Q: What surface does the binder cover on its target, DNA polymerase III from Rathayibacter?

A: It covers an exposed strand, the loop leading into it, a neighbouring helix and a histidine-bearing loop. All structures and binding outcomes here are computed predictions, not measurements.

Q: Here is the target sequence: MSLNFVSLDFETANAKRGSVIQIGVVRVIDGRVLTPFASFVTPPPGMGQFAPRNSAVHGMLPEQLIGAPDWPSILERLVRFADGLPIVAHNAQMERSVVEQASEAHGLVPPAFDYFCSLKLARGAYREEKSHSLAILSARIGLPSFAHHNAAADAVACANLVLNIARGWGVDDVRAMPVNWLMPRT

And here is the starting minibinder: MDALERYRYLRRRDPRTGERYYALYDTEDGIIFFPPPDFDPSSPDDLAELASDIDEDDLDAEVLARIFR

Predicted starting complex, target first:
Amino acid sequence: MSLNFVSLDFETANAKRGSVIQIGVVRVIDGRVLTPFASFVTPPPGMGQFAPRNSAVHGMLPEQLIGAPDWPSILERLVRFADGLPIVAHNAQMERSVVEQASEAHGLVPPAFDYFCSLKLARGAYREEKSHSLAILSARIGLPSFAHHNAAADAVACANLVLNIARGWGVDDVRAMPVNWLMPRT
Amino acid sequence: MDALERYRYLRRRDPRTGERYYALYDTEDGIIFFPPPDFDPSSPDDLAELASDIDEDDLDAEVLARIFR
Repeated sequence: MSLNFVSLDFETANAKRGSVIQIGVVRVIDGRVLTPFASFVTPPPGMGQFAPRNSAVHGMLPEQLIGAPDWPSILERLVRFADGLPIVAHNAQMERSVVEQASEAHGLVPPAFDYFCSLKLARGAYREEKSHSLAILSARIGLPSFAHHNAAADAVACANLVLNIARGWGVDDVRAMPVNWLMPRT
Repeated sequence: MDALERYRYLRRRDPRTGERYYALYDTEDGIIFFPPPDFDPSSPDDLAELASDIDEDDLDAEVLARIFR
């Protein structure tokens, strides 16, 4: 299998899309899930307030961000890590909005990633399922789980979901899936 | 900073499964790497694969062996 992509997930402090506080990333090279990484992120100025709704999801505390790299440092690392590979995320519109808004808050031009939405892919592959949320779908179809509670867990789960679907269809290129899952350019 | 000062590891346990795993911390950049659950730090092949997967200039298999010692 020749499938090559980067799976990406963010956690946010509040409802502002640019309020990123954690990134989880993993590369998939030739269909093999490599070592994932996670990092805390200092959110852009004025976006750092922790909302209860978001905290109920990620379980993080503001003191965990002490000393965390800022968005420009994380973005530079992400661009190098991706190295021109397609970006995959579950509901990729959300992840694209994070990248765009955090970048704009720092006066940066967002990178020109190709974003592929694994939620769209899963809806095409598992048309009979009631829910295509990453957690529910992964559990229902018995995918391997990343057992650690960290920002990389959803990125790894997303990668494994895409690989499962690709293997089932006998597809070895993200761009050859029989579902249009590429996010339109803006 | 020297790689042996910059990188630290911890052994953790998944509270759901009881499975032990390594977390490799980049203490300068605040990044955490998660080797596979079956990663064996005494295996030269496992160290070489981890070094290649991380792809950091100051982390080769020999340096990783010293970090995980």

How do they meet?

A: The binder's third strand pairs with the target's backbone at P36 and A38, while its acidic residues face target R27, R32 and R77. Each trial mutates the binder and is compared with the parent, the best design so far.

Q: What does R16K do?

A: Predicted binding is unchanged. This loop arginine only grazes target F146 and H149, and lysine keeps the charge and still brushes H149. The parent stays.

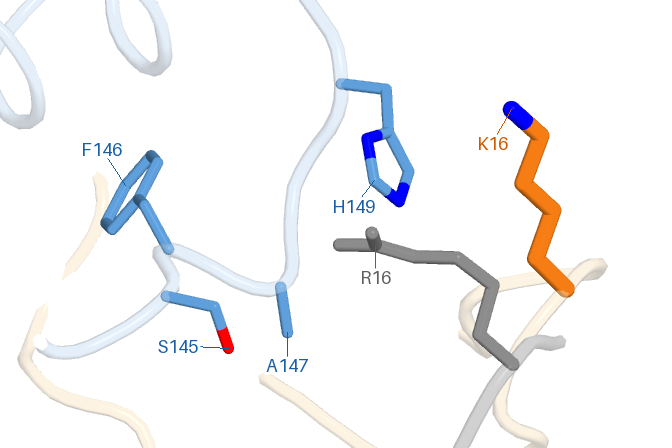
R16K near target F146 and H149, with the old side chain gray, the new one orange and target residues blue. These views use one predicted model apiece and draw its polar contacts as dashes; the text follows the consensus of the predictions, so the two can differ.

Q: And D53F, in the binder's helix?

A: It ranks lower and is dropped. D53 forms a salt bridge with target R32, hydrogen bonds to T35 and the backbone of R27, and rests against L34. The variant has no reliable placement, probably because a phenyl ring cannot replace that polar network.

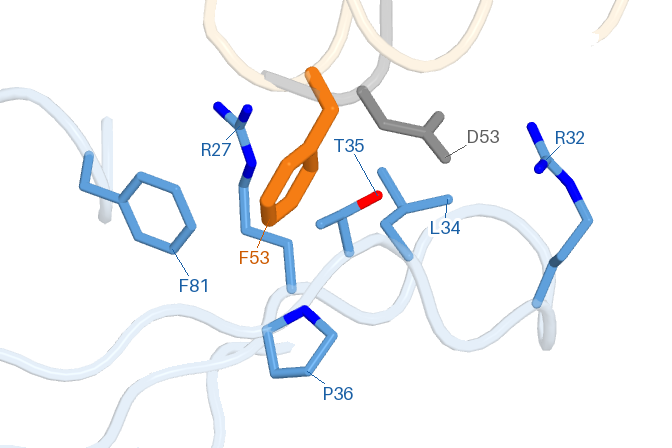
D53F overlaid on the parent's pose, near target R27, R32 and T35.

Q: What about F33Y, L50T and E56Q together?

A: Predicted binding is about the same, though the variant's position is uncertain. In the parent, strand residue F33 lies against target T35 and F37, helix residue L50 meets T35, and loop residue E56 pairs with R77. What their replacements touch is unclear, and none is kept.

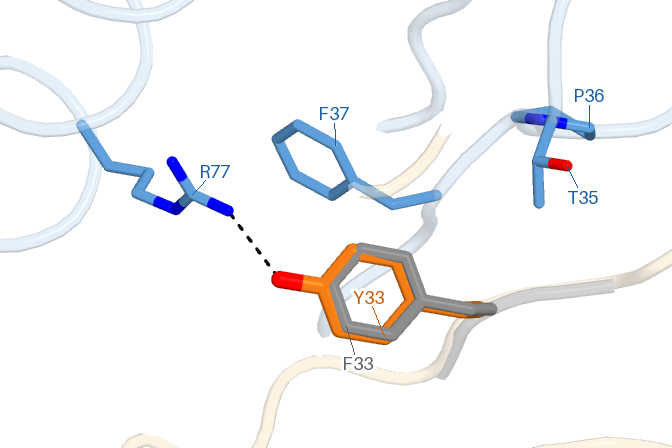
F33Y beside target T35, F37 and R77.

Q: How does I32T fare, in the third strand?

A: It is predicted to strengthen binding and joins the parent. The backbone hydrogen bond to target A38 persists, while binder I31 gains contact with target S39 and binder E56 gains a salt bridge to R80. Threonine suits strands and is more polar than isoleucine, so it may help this edge settle.

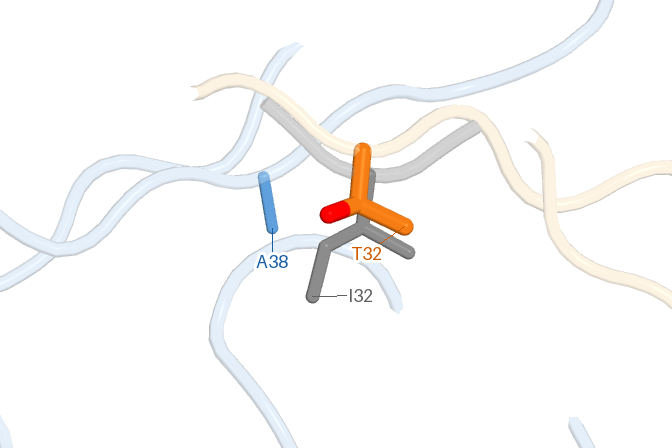
I32T beside target A38.

Q: What happens with D14L, in the first strand?

A: Computed binding holds level. Leucine touches target A147 just as aspartate does, and binder P35 gains contact with target T35. The charge here seems to matter little, and D14 stays.

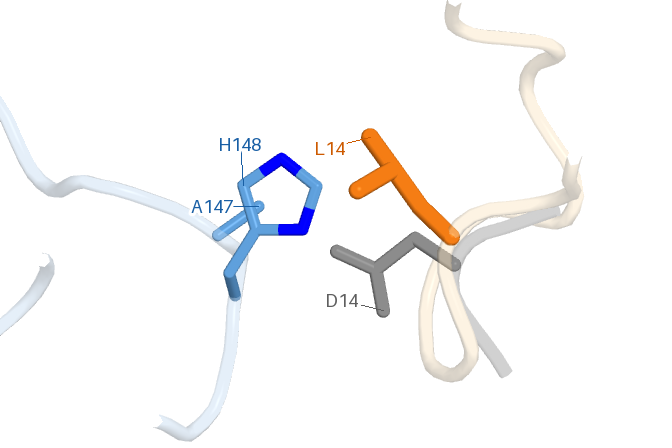
D14L near target A147 and H148.

Q: And D29N, I31K and F33L?

A: Predicted affinity falls sharply, with no dependable pose, so all are discarded. Loop residue D29 loses the charge that pairs with target R77 and R80. Strand residue I31, which lies on target F37 and S39, becomes positive near those arginines, and F33 loses its ring beside F37. Any of these could contribute.

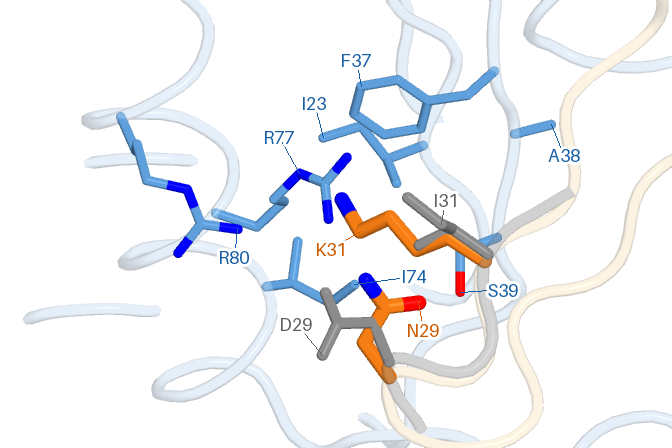
I31K and D29N overlaid on the parent's pose, near target F37, S39, R77 and R80.

Q: What about D29E alone?

A: It is predicted to weaken binding. Aspartate reaches target R77 and R80, whereas glutamate holds only R77, and binder E56 loses R80 too. In this parent, the longer side chain may disturb how the acids share the arginines. D29 remains.

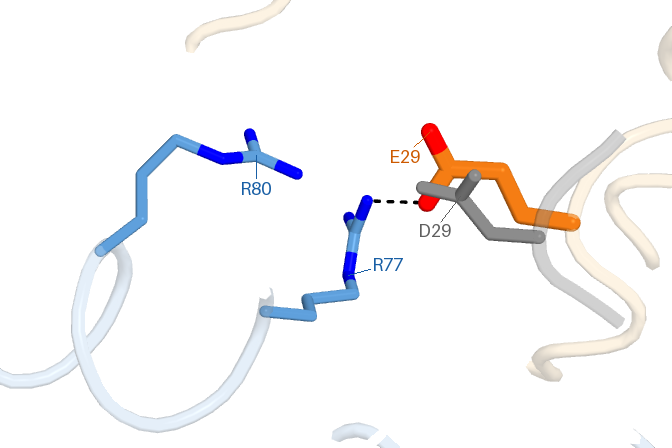
D29E facing target R77 and R80.

Q: What does P35A do, in the loop after the third strand?

A: Computed binding goes down, so proline stays. It only skims target T35, and alanine makes no lasting contact. Binder I54 gains T35, but binder D14 and F34 lose target A147 and F146, respectively. Proline's rigidity may help position its neighbours.

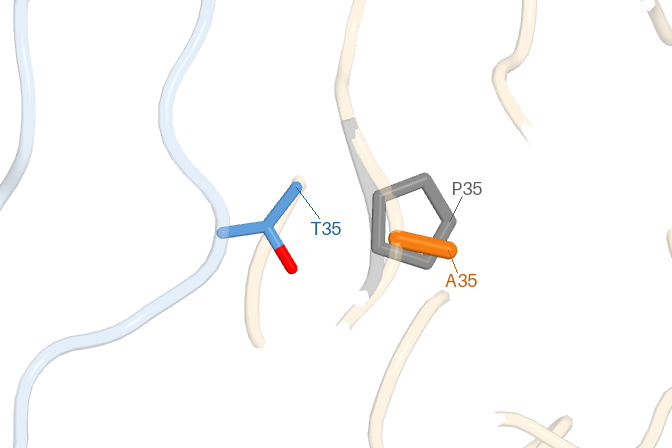
P35A near target T35.

Q: How about D29T, F33W and L50H?

A: The combination ranks lower and is set aside. T29 gives up the salt bridges to target R77 and R80, W33 adds target F81 to T35 and F37, and H50 trades nonpolar contact with T35 for a hydrogen bond. Elsewhere, binder E56 loses R80, binder P37 replaces F34 against target F146, and binder I54 meets T35. Lost charge pairing is a plausible cause, but no mutation is isolated.

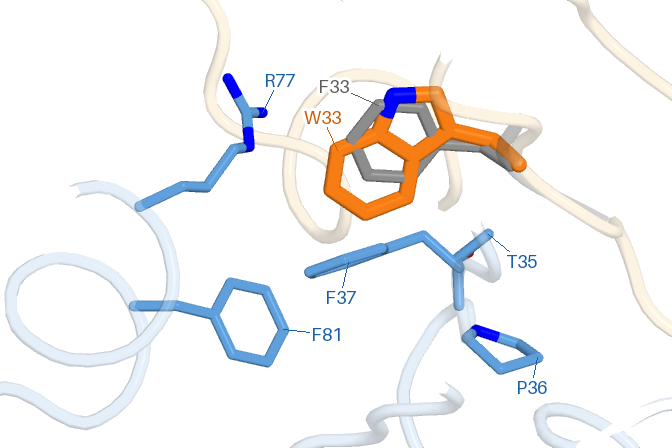
F33W among target T35, F37 and F81.

Q: And Y21A, D26N and D53M?

A: Predicted binding is greatly reduced, and no trustworthy pose emerges. In the second strand, Y21 loses the ring that meets target H148, while D26 has no steady contact to lose. Methionine cannot reproduce the bonds of D53 to target R27, R32 and T35. That echoes D53F, though the blame may be shared. The parent stands.

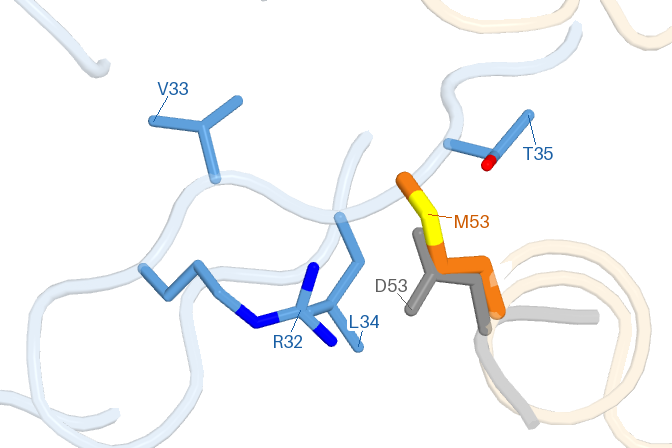
D53M overlaid on the parent's pose, near target R32, L34 and T35.

Q: What does F33W do by itself?

A: Predicted affinity rises substantially, making this the new parent. Tryptophan keeps the contacts with target T35 and F37 and extends to F81, so its larger ring probably fills this aromatic patch better. The earlier loss with F33W therefore likely comes from D29T, L50H or both.

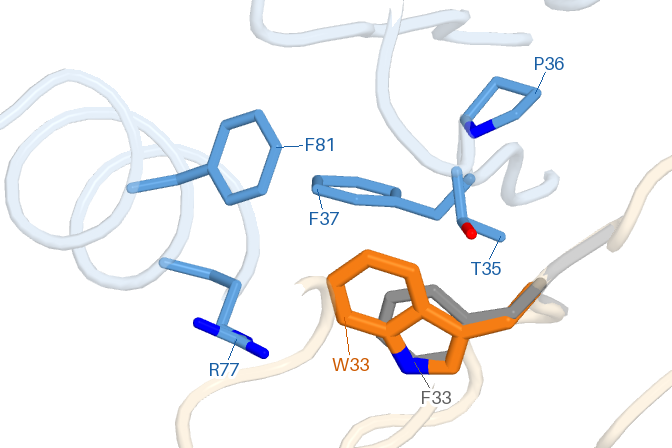
F33W with target T35, P36, F37 and F81.

Q: What about Y25H and P37L?

A: The pair ranks higher, and both are carried forward. Neither the strand position 25 nor the loop position 37 touches the target steadily, before or after, and binder E49 loses some contact with target R32. The contacts do not explain the gain.

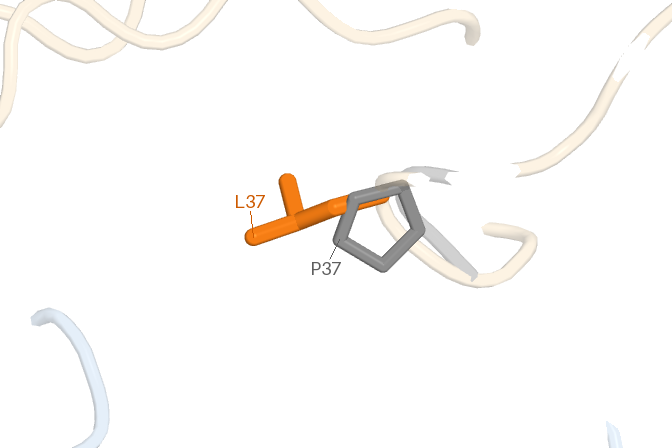
P37L, with no target residue close enough to draw.

Q: And D2T with D29E?

A: Predicted binding is unchanged, so neither is kept. Position 2, in the opening loop, stays clear of the target. D29 pairs only with target R77 in this parent, while E29 lies along R77 and also reaches R80. Given its earlier loss, glutamate's effect seems to depend on context.

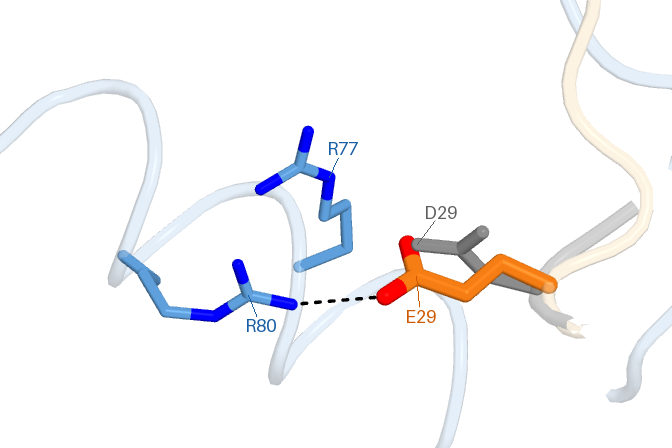
D29E beside target R77 and R80.

Q: What about D2T on its own?

A: It ranks level with the parent, which stays. Neither residue contacts the target, although binder Y21 regains target H148. This suggests D2T is not masking an effect of D29E in the previous trial.

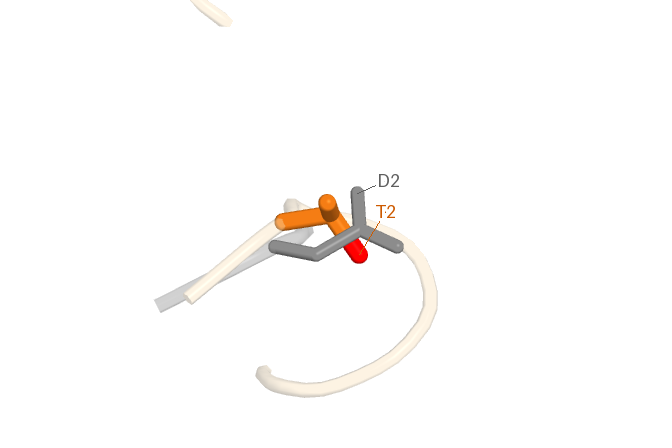
D2T, with no target residue within drawing range.

Q: How do P36S, E49R and S52A fare?

A: Predicted binding is improved, and all three enter the parent. Loop position 36 and helix position 52 make no steady target contact either way. E49R turns a salt bridge with target R32 into a close approach of like charges, which would normally be unfavorable. Binder F34 gains contact with target A38, but the contacts do not clearly account for the result or credit any one mutation.

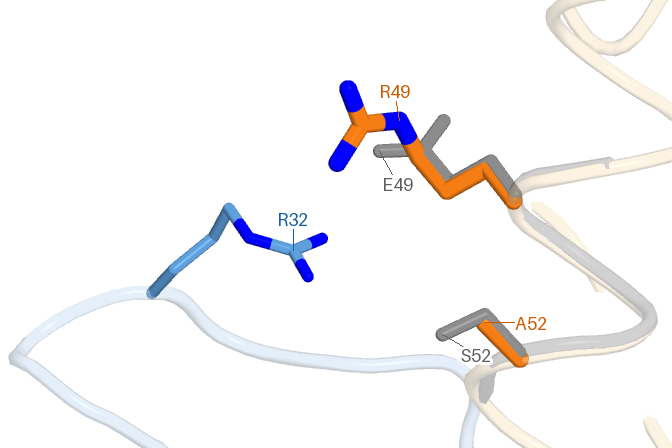
E49R and S52A near target R32.

Q: And G30L, R49E and E56D?

A: Computed binding drops steeply, leaving the pose unresolved, and the parent stays. G30, in the third strand, makes a backbone hydrogen bond to target S39, and leucine may crowd that spot. The shorter D56 may struggle to reach target R77 and R80 as E56 does. Restoring an acid opposite target R32 does not rescue the combination.

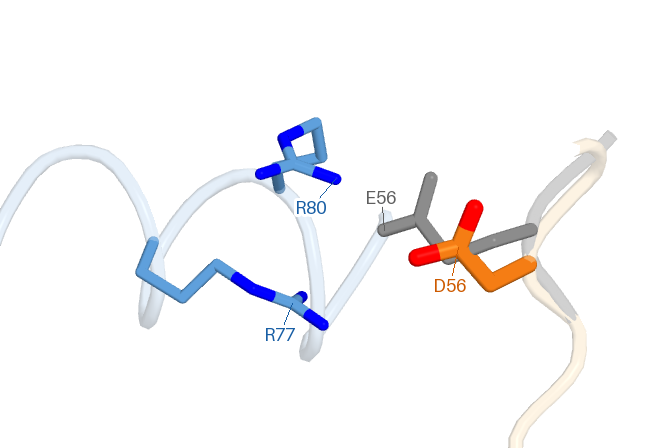
E56D overlaid on the parent's pose, near target R77 and R80.

Q: What does F34L do?

A: Predicted affinity holds steady, so F34 remains. Leucine in this loop keeps the backbone hydrogen bond to target P36 and touches H148 instead of A38, while binder I31 gains R77. The backbone seems to matter more than the ring.

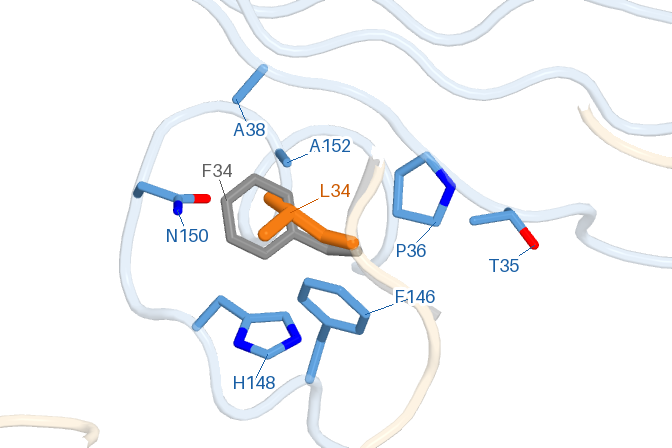
F34L near target P36, A38 and H148.

Q: Which design comes out best?

A: The one carrying Y25H, I32T, F33W, P36S, P37L, E49R and S52A. It ranks far higher than the start, with a confidently predicted interface. Its sequence is: MDALERYRYLRRRDPRTGERYYALHDTEDGITWFPSLDFDPSSPDDLARLAADIDEDDLDAEVLARIFR

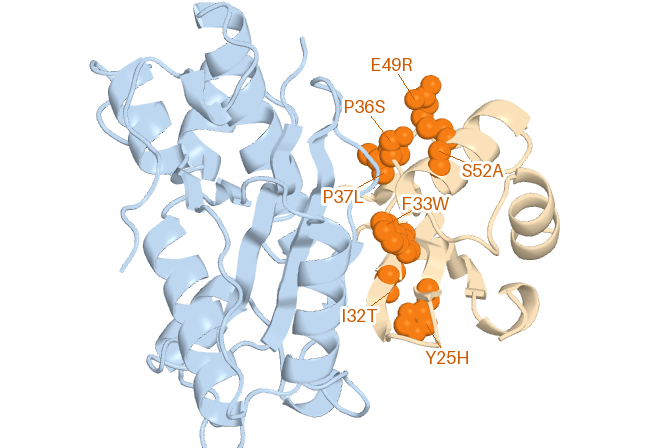
The final complex, with the target pale blue, the binder pale orange and side chains that differ from the start as orange spheres.

Q: What does this target want from a binder?

A: The predictions favor a strand whose backbone at binder positions 30, 32 and 34 bonds to target S39, A38 and P36. Threonine is preferred over isoleucine at 32, and tryptophan at 33, reaching across target F37 to F81, gives the clearest gain. Nonpolar I31 and L50 cover target F37 and T35, and proline is favored over alanine at 35.

On either side, they favor acids: D53 for target R27, R32 and T35, and D29 and E56 for the R77 and R80 patch. Binder positions 14, 16 and 34 tolerate the side chains tried, and 49 need not be acidic.

They argue against a hydrophobic residue at 53, and glutamate at 29 offers no advantage. Neutralizing 29, adding bulk at 30, placing lysine at 31 and shortening 56 also look risky, though that evidence comes only from combined mutations.